# Replacements in a minibinder against a nucleotidyltransferase domain-containing protein

The target is a nucleotidyltransferase domain-containing protein from Actinomycetota, possibly represented here by a single domain.

Target sequence: MEMNSKQVRAALREAGVGVAYLFGSRARADARPDSDVDIGLLLDEPLGLMGELRLATRISEALQVADVDVVDLSRAPLGLRGRVVQEGRLLLDDDPNRRVAFEVRTRMQYFDEHPTLQRLARAHIAHVAERGLNG

Starting binder: MESSEERKDRILEKLLEILIKILKILFRRFLSYFNSYFSSSSFFSDSDRRRLLRVYAELFQYIMRKIIIRILRRVYRILERE

This is the structural model for those sequences.
């Protein structure tokens, strides 16, 4: 079953998804057969955890893949959003204006903030490691 | 009469409520550890501490949501075999 199948798009549309991306290993063409299917969603209304569960289950059944993860991109960490925009493959685009706005905003935020956040996280990890060596 | 699917949904919603309570406890402990660590160190500025807290909180919530969904999917599959 192809990731762009009619069944996958139908599941997304019935859940109220206007724009969806495949990301992760399957978007990078380095996937193993048992790799997770990672799908990022742009939503008008939050699905909630039960809605996310039901959508992931429907896509899992359509693709016959055990592990499908869906993520609401409006609540995803910046690093993840950046990877979706950089490496993701579009599965559904029923709202191109929203898609373009999301991609532009994400690229600007990623350019402005991501290097600083990476530097701080690395400094924190190094500081913790140094403290553990001293204690 | 409640259908099989409605019963499965009710069970999963009850499990979700328990998992969210556990998540709230774990998140509070993360915040306590974070605040204790950064109040005992002047290595990071207040601005950097706030940025790092935001990143770690977002990652914590993202990871916990993924774990919760995986638990719920496993229980769902068990309930389907009944």
């Amino acid at each position: 079953m192809e990731m762009n199948s009619k069944q996958v798009r139908a599941a997304l549309r019935e859940a109220g998804v206007g724009v969806a991306y495949l990301f992760g290993s399957r978007a990078r063409a380095d996937a193993r057969p048992d790799s997770d299917v990672d799908i990022g969603l742009l939503l008008d209304e939050p699905l909630g955890l039960m809605g996310e569960l039901r959508l992931a289950t429907r896509i899992s059944e359509a693709l016959q893949v055990a592990d499908v993860d869906v993520v609401d991109l409006s609540r995803a960490p910046l690093g993840l959003r950046g990877r979706v925009v950089q490496e993701g493959r579009l599965l559904l685009d029923d709202d191109p204006n929203r898609r373009v706005a999301f991609e532009v905003r994400t690229r600007m935020q990623y350019f402005d903030e991501h290097p600083t956040l990476q530097r701080l996280a690395r400094a924190h990890i190094a500081h913790v490691a140094e403290r553990g060596l001293n204690g | 009469m409640e259908s099989s699917e409605e019963r499965k949904d009710r069970i999963l919603e009850k499990l979700l409520e328990i998992l969210i309570k556990i998540l709230k406890i774990l998140f509070r402990r993360f915040l306590s550890y974070f605040n204790s660590y950064f109040s005992s160190s002047s290595f990071f500025s207040d601005s950097d501490r706030r940025r790092l807290l935001r990143v770690y909180a977002e990652l914590f919530q993202y990871i916990m949501r993924k774990i919760i969904i995986r638990i719920l999917r496993r229980v769902y599959r068990i309930l389907e075999r009944e």

All structures and binding effects described here were computed, and only experiments could confirm them.

1. The binder first received S41A+L59E+Y62F. S41 had grazed target H127, L59 had rested on target P77, and Y62 had lain against target V71, P77 and L80. The calculation disfavored this mutant, so the starting design remained the incumbent. E59 and F62 kept their predecessors' partners, but binder Y37 lost its hydrogen bond to target H127. Placing a charge against the nonpolar proline ring may have been costly.

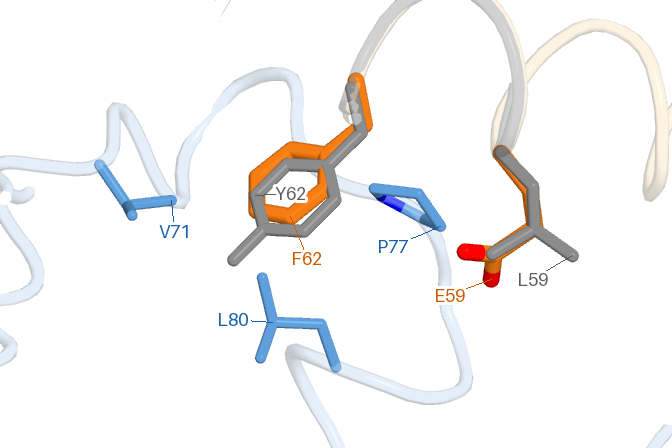
Binder Y62F and L59E near target V71, P77 and L80, with old side chains gray, new ones orange and target residues blue. Only one of the repeated predictions is pictured each time, with dashes for its possible hydrogen bonds; the discussion ignores those that don't recur across predictions.

2. L16A+F44L+K66Q altered a leucine contacting target L49 and M50, a ring against target A123 and H124, and a lysine paired with target D69. The mutant was predicted to destabilize the complex. All three new side chains only brushed the target. Losing the aromatic packing or the salt bridge could account for the decline.

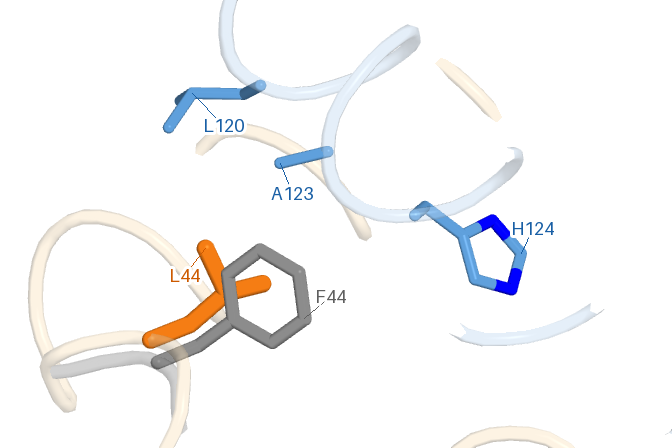
Binder F44L with target L120, A123 and H124.

3. In E13G+L59F+L72I, the original residues had touched target M50, P77 and L53, respectively. This mutant ranked far lower than the incumbent, and no reliable bound arrangement emerged. Glycine and β-branched isoleucine suit helices less well than the residues they replaced, though without contacts to inspect, that explanation was speculative.

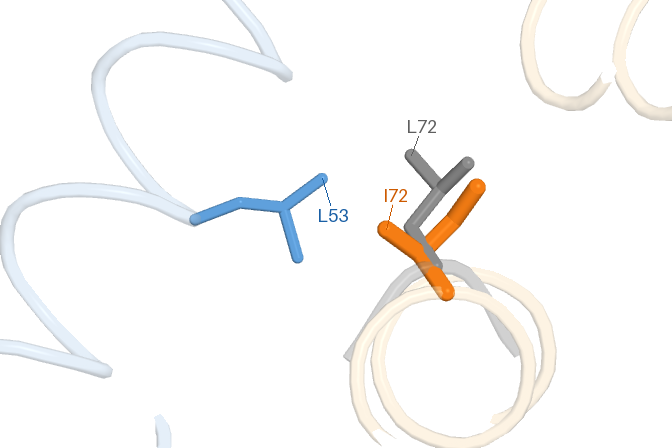
Binder L72I beside target L53.

4. Next came L16Y+R51F+R70M. L16 had sat against target L49 and M50, R51 against target L120, and R70 had formed salt bridges with target D36 and D69. The calculation strongly disfavored the combination and could not place the binder with confidence. Methionine cannot pair with carboxylates, and the added rings may have crowded the interface.

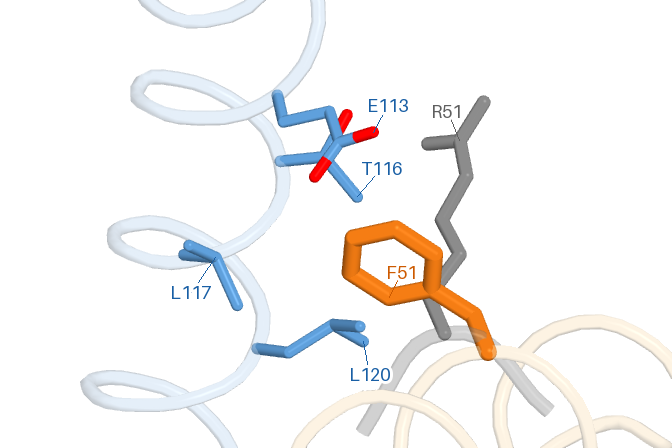
Binder R51F near target E113, T116, L117 and L120.

5. L16A+L52I+E58R changed the binder's contacts with target L49 and M50 (from L16), L120 and A121 (from L52), and P77 (from E58). It was expected to hurt binding. A16 only skimmed target L49, I52 kept L120 but not A121, and R58 found no lasting partner. Binder L59 also left target P77, suggesting that thinner packing outweighed hydrogen bonds gained elsewhere.

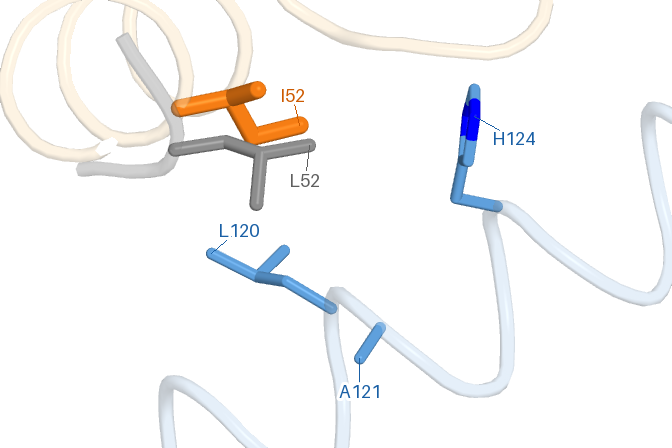
Binder L52I with target L120, A121 and H124.

6. Before E13V+L16F+Y37T, E13 had touched target M50, and L16 both L49 and M50. Y37 had spanned target H124, H127, V128 and R131, hydrogen bonding to H127. The mutant ranked lower. Neither V13 nor F16 held target M50, while T37 hydrogen bonded to both histidines but no longer contacted R131. The new polar contact apparently did not repay the lost coverage.

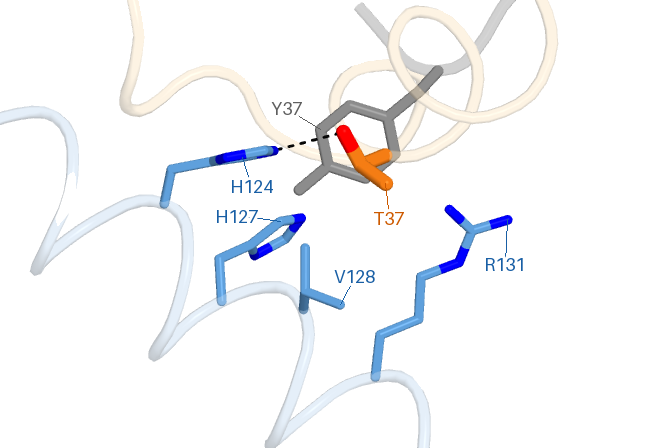
Binder Y37T facing target H124, H127, V128 and R131.

7. Y37I+S41L+I68Y replaced the same tyrosine, along with S41 and I68, which had lightly touched target H127 and L49, respectively. It was predicted to destabilize the complex severely, and the binding geometry was left uncertain. Isoleucine offers the target's histidines neither a ring nor a hydroxyl, but either of the other, bulkier replacements could also have been responsible.

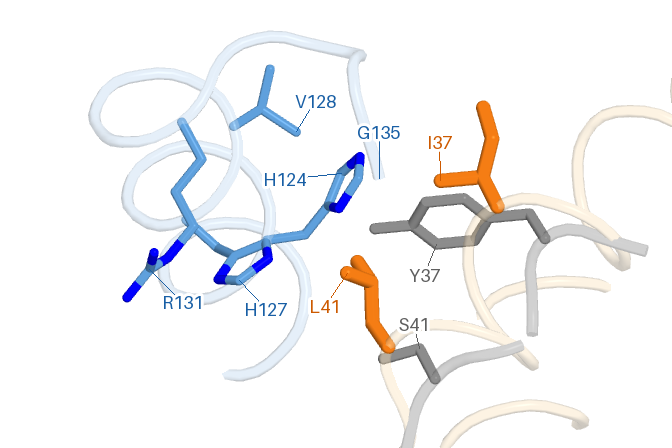
Binder Y37I and S41L near target H124, H127, V128 and R131.

8. E13V+F43L+E58H involved residues that had leaned on target M50, H127 and P77, in that order. The mutant fell far below the incumbent in the ranking. No trustworthy complex was obtained, so contacts could not explain the result.

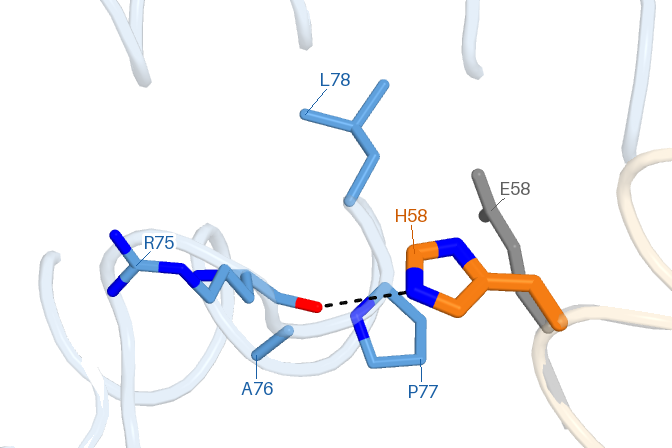
Binder E58H near target R75, A76, P77 and L78.

9. In I20E+K66R+I69Q, I20 had lacked a steady partner, K66 had paired with target D69, and I69 had nestled against target L49 and L53. The calculation favored this mutant, which became the incumbent. E20 grazed target L49, R66 bridged target D38 as well as D69, and Q69 hydrogen bonded to target E52 and the backbone of V70. Arginine's broad charged group and glutamine's amide probably suited this acidic patch and its accessible backbone, although neither was tested alone.

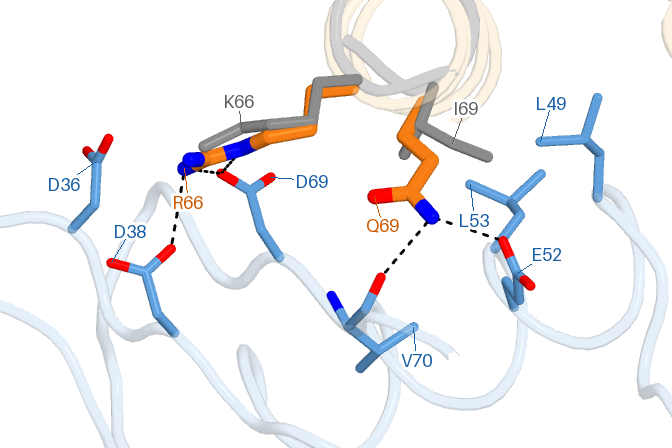
Binder I69Q and K66R near target D38, L49, E52, L53, D69 and V70.

10. S36A+Y56A+R73L was built on that new incumbent. S36 had made no stable contact, Y56 had packed against and hydrogen bonded to target H124, and R73 had engaged target D67, D69 and the V68 backbone. The replacements were expected to hurt. L73 settled on target L53, while neither alanine held the target, and binder F38 lost target H124. Weaker support around that histidine was a plausible cause.

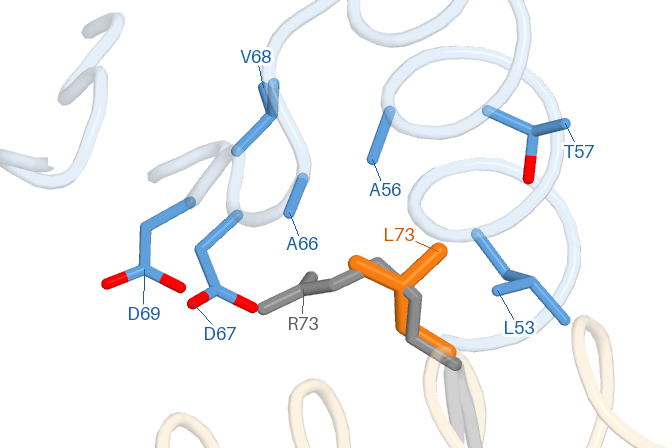
Binder R73L near target L53, D67, V68 and D69.

11. S40A+D48G+R66K changed a serine hydrogen bonded to target R131, an aspartate against target L120, and the arginine bridging target D38 and D69. A large destabilization of the complex was predicted. A40 lost its partner, G48 scarcely reached target L120, and K66 kept only D69. Binder L52 also left target L120, so the binder probably loosened at several sites, perhaps aided by glycine's flexibility.

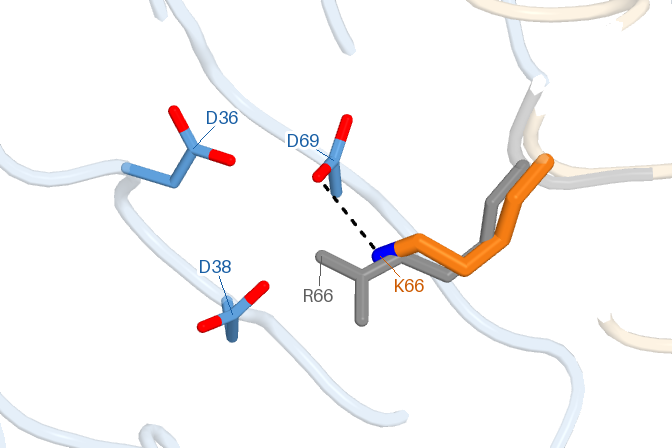
Binder R66K with target D36, D38 and D69.

12. For Y33V+Y37W+D48L, the prior contacts were a glancing one from Y33 to target L133, those of Y37 with target H124, H127 and V128, and that of D48 with target L120. This mutant ranked lower. V33 lost contact, L48 stayed on target L120, and W37 retained only target H124. Packing by binder F44, R51 and L52 also thinned, suggesting that the larger ring fitted this helical surface less well.

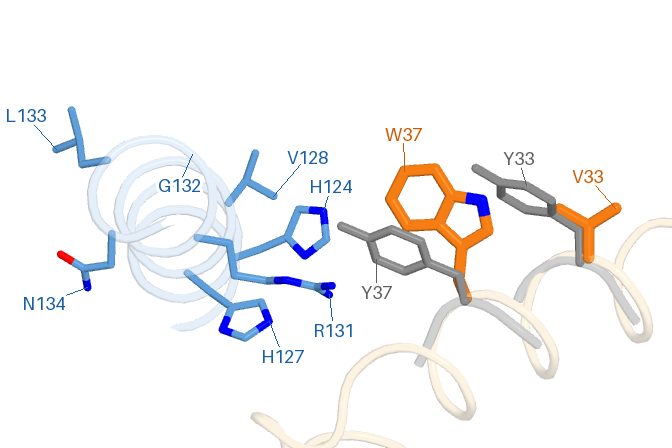
Binder Y37W and Y33V near target H124, H127, V128 and L133.

13. S40E+D48I+Y76T replaced residues that had met target R131 (S40), L120 (D48), and L53 and T57 (Y76). It was heavily disfavored by the calculation. E40 formed no lasting pair with target R131 despite their opposite charges. I48 kept target L120, but T76 only brushed L53, probably being too short to cover the surface as tyrosine had.

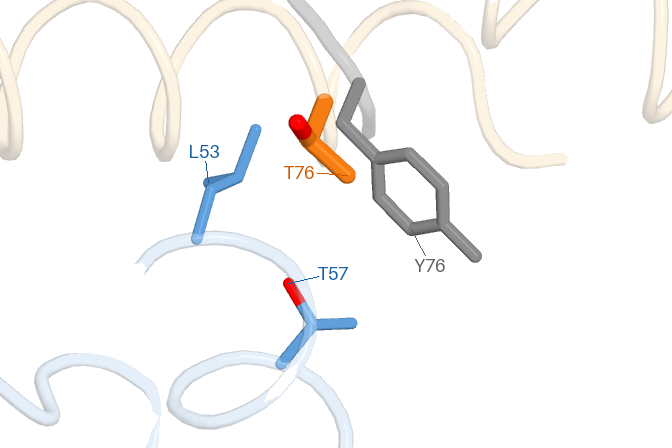
Binder Y76T with target L53 and T57.

14. In L59V+R65I+R73N, L59 had touched target P77. R65 had lain along target L49 and paired with E52, though close to the like-charged R75, and R73 had engaged target D67, V68 and D69. The mutant was expected to hurt considerably. V59 kept target P77, but I65 and N73 made only faint contacts. Salt bridges were thus given up with little packing in return, which likely outweighed any relief of repulsion.

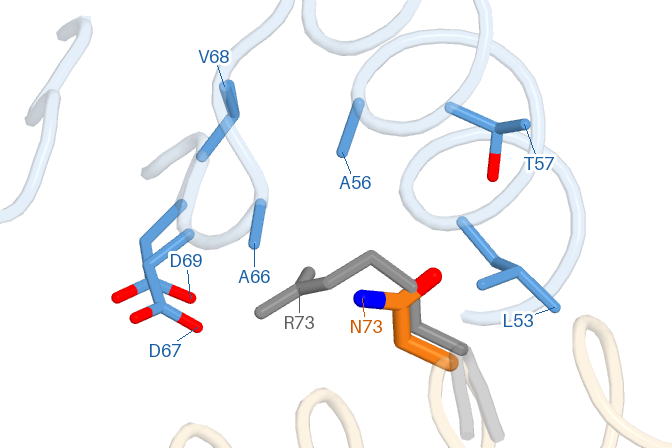
Binder R73N near target L53, T57, A66, D67 and D69.

15. E13A+L16A+R73L followed. In the incumbent, E13 had no steady partner, L16 touched target L49 and M50, and R73 held its polar contacts with target D67, V68 and D69. The mutant was predicted to stabilize the complex and took over as incumbent. A13 met target M50, A16 kept both partners, and L73 lay on target L53, while binder E20 and L72 packed against target L49. Small, helix-friendly alanines may have let this nonpolar patch sit closer. L16A and R73L had each appeared in disfavored mutants, so their value depended on context or had been masked by other replacements.

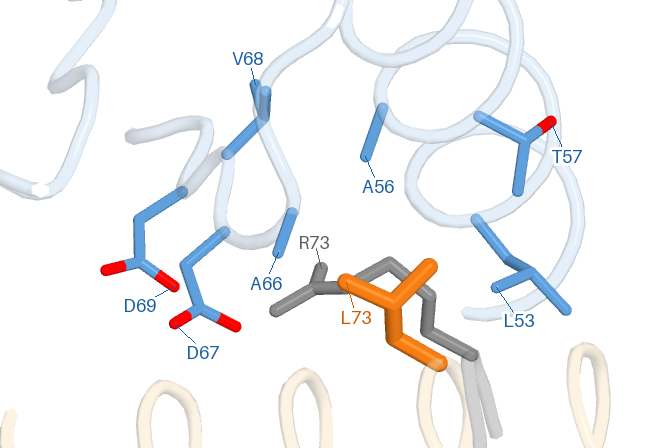
Binder R73L beside target L53, T57, D67, V68 and D69.

16. S40E+L52F+Y76H was then tried. S40 by now had no stable partner, L52 touched target L120, A121 and H124, and Y76 rested on target T57. The calculation disfavored the mutant. E40 stayed unpaired, H76 kept target T57, and F52 shifted to target L117 and L120. Binder Y56 lost its hydrogen bond to target H124, hinting that the bulkier ring disturbed its neighbors.

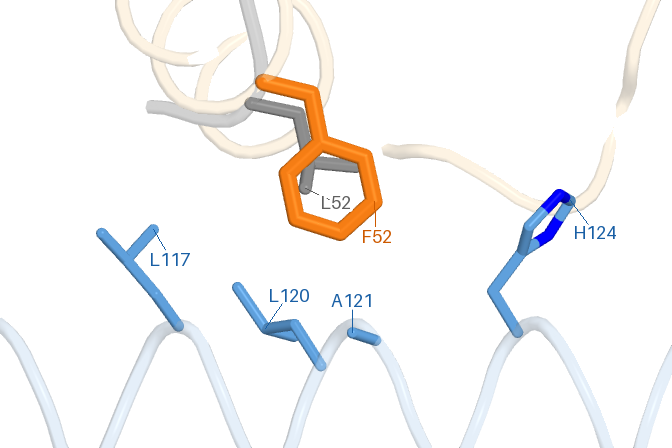
Binder L52F with target L117, L120, A121 and H124.

17. In D9E+Y76W+R77H, D9 had just reached target M50, Y76 had lain on target T57, and R77 had packed against target A66 and hydrogen bonded to its backbone. This mutant ranked higher and became the incumbent. E9 formed a salt bridge with target R54, W76 covered target T57 and E61, and H77 preserved both interactions with A66. Binder L73 also gained target D67 and V68. Glutamate's extra reach and tryptophan's wider face were the likely contributors, though their shares could not be separated.

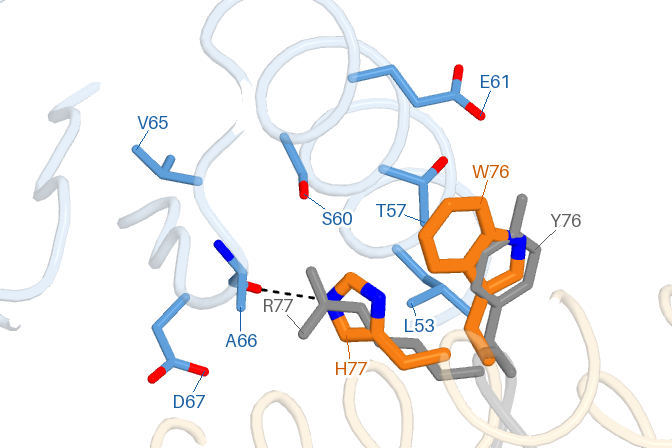
Binder R77H and Y76W near target T57, E61 and A66.

Mutant 17 was the best design overall, carrying D9E+E13A+L16A+I20E+K66R+I69Q+R73L+Y76W+R77H. It ranked far higher than the start, and its interface was predicted with confidence.

Final binder: MESSEERKERILAKLAEILEKILKILFRRFLSYFNSYFSSSSFFSDSDRRRLLRVYAELFQYIMRRIIQRILLRVWHILERE

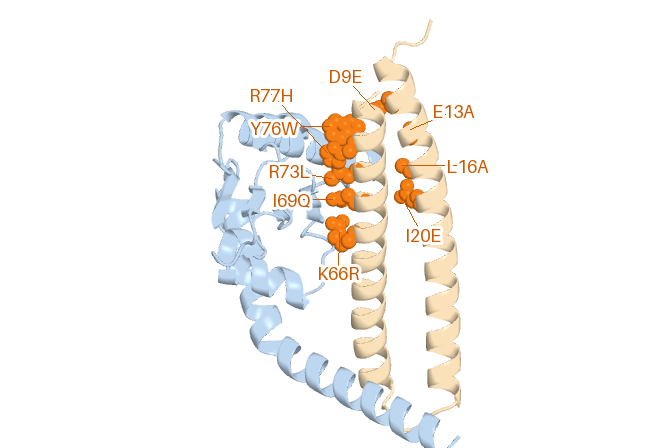
The final complex, with the target pale blue, the binder pale orange and side chains that differ from the start as orange spheres.

For this target, the predictions favored nonpolar coverage of L49, M50 and L53, supplied by alanines at binder positions 13 and 16 and by L12, I68, L72 and L73. Beside that patch, they favored a long acidic side chain at binder position 9 for target R54 and a broad ring at 76 for target T57 and E61. The target's acidic groups and accessible backbone suited polar partners: binder R65 and Q69 for E52, R66 and Q69 for the V70 backbone, R70 for D36 and D69, and H77 for the A66 backbone.

The favored designs also kept binder L59 and Y62 on target P77, leucine at 52 against target L120, and the aromatic group Y37, F38, F43, F44 and Y56 around target H124 and H127. The calculations argued against replacing those rings, putting glycine in the helices, enlarging position 16, shrinking position 76, or giving up salt bridges without gaining packing. Because every mutant combined several replacements, these preferences remained inferences about individual positions.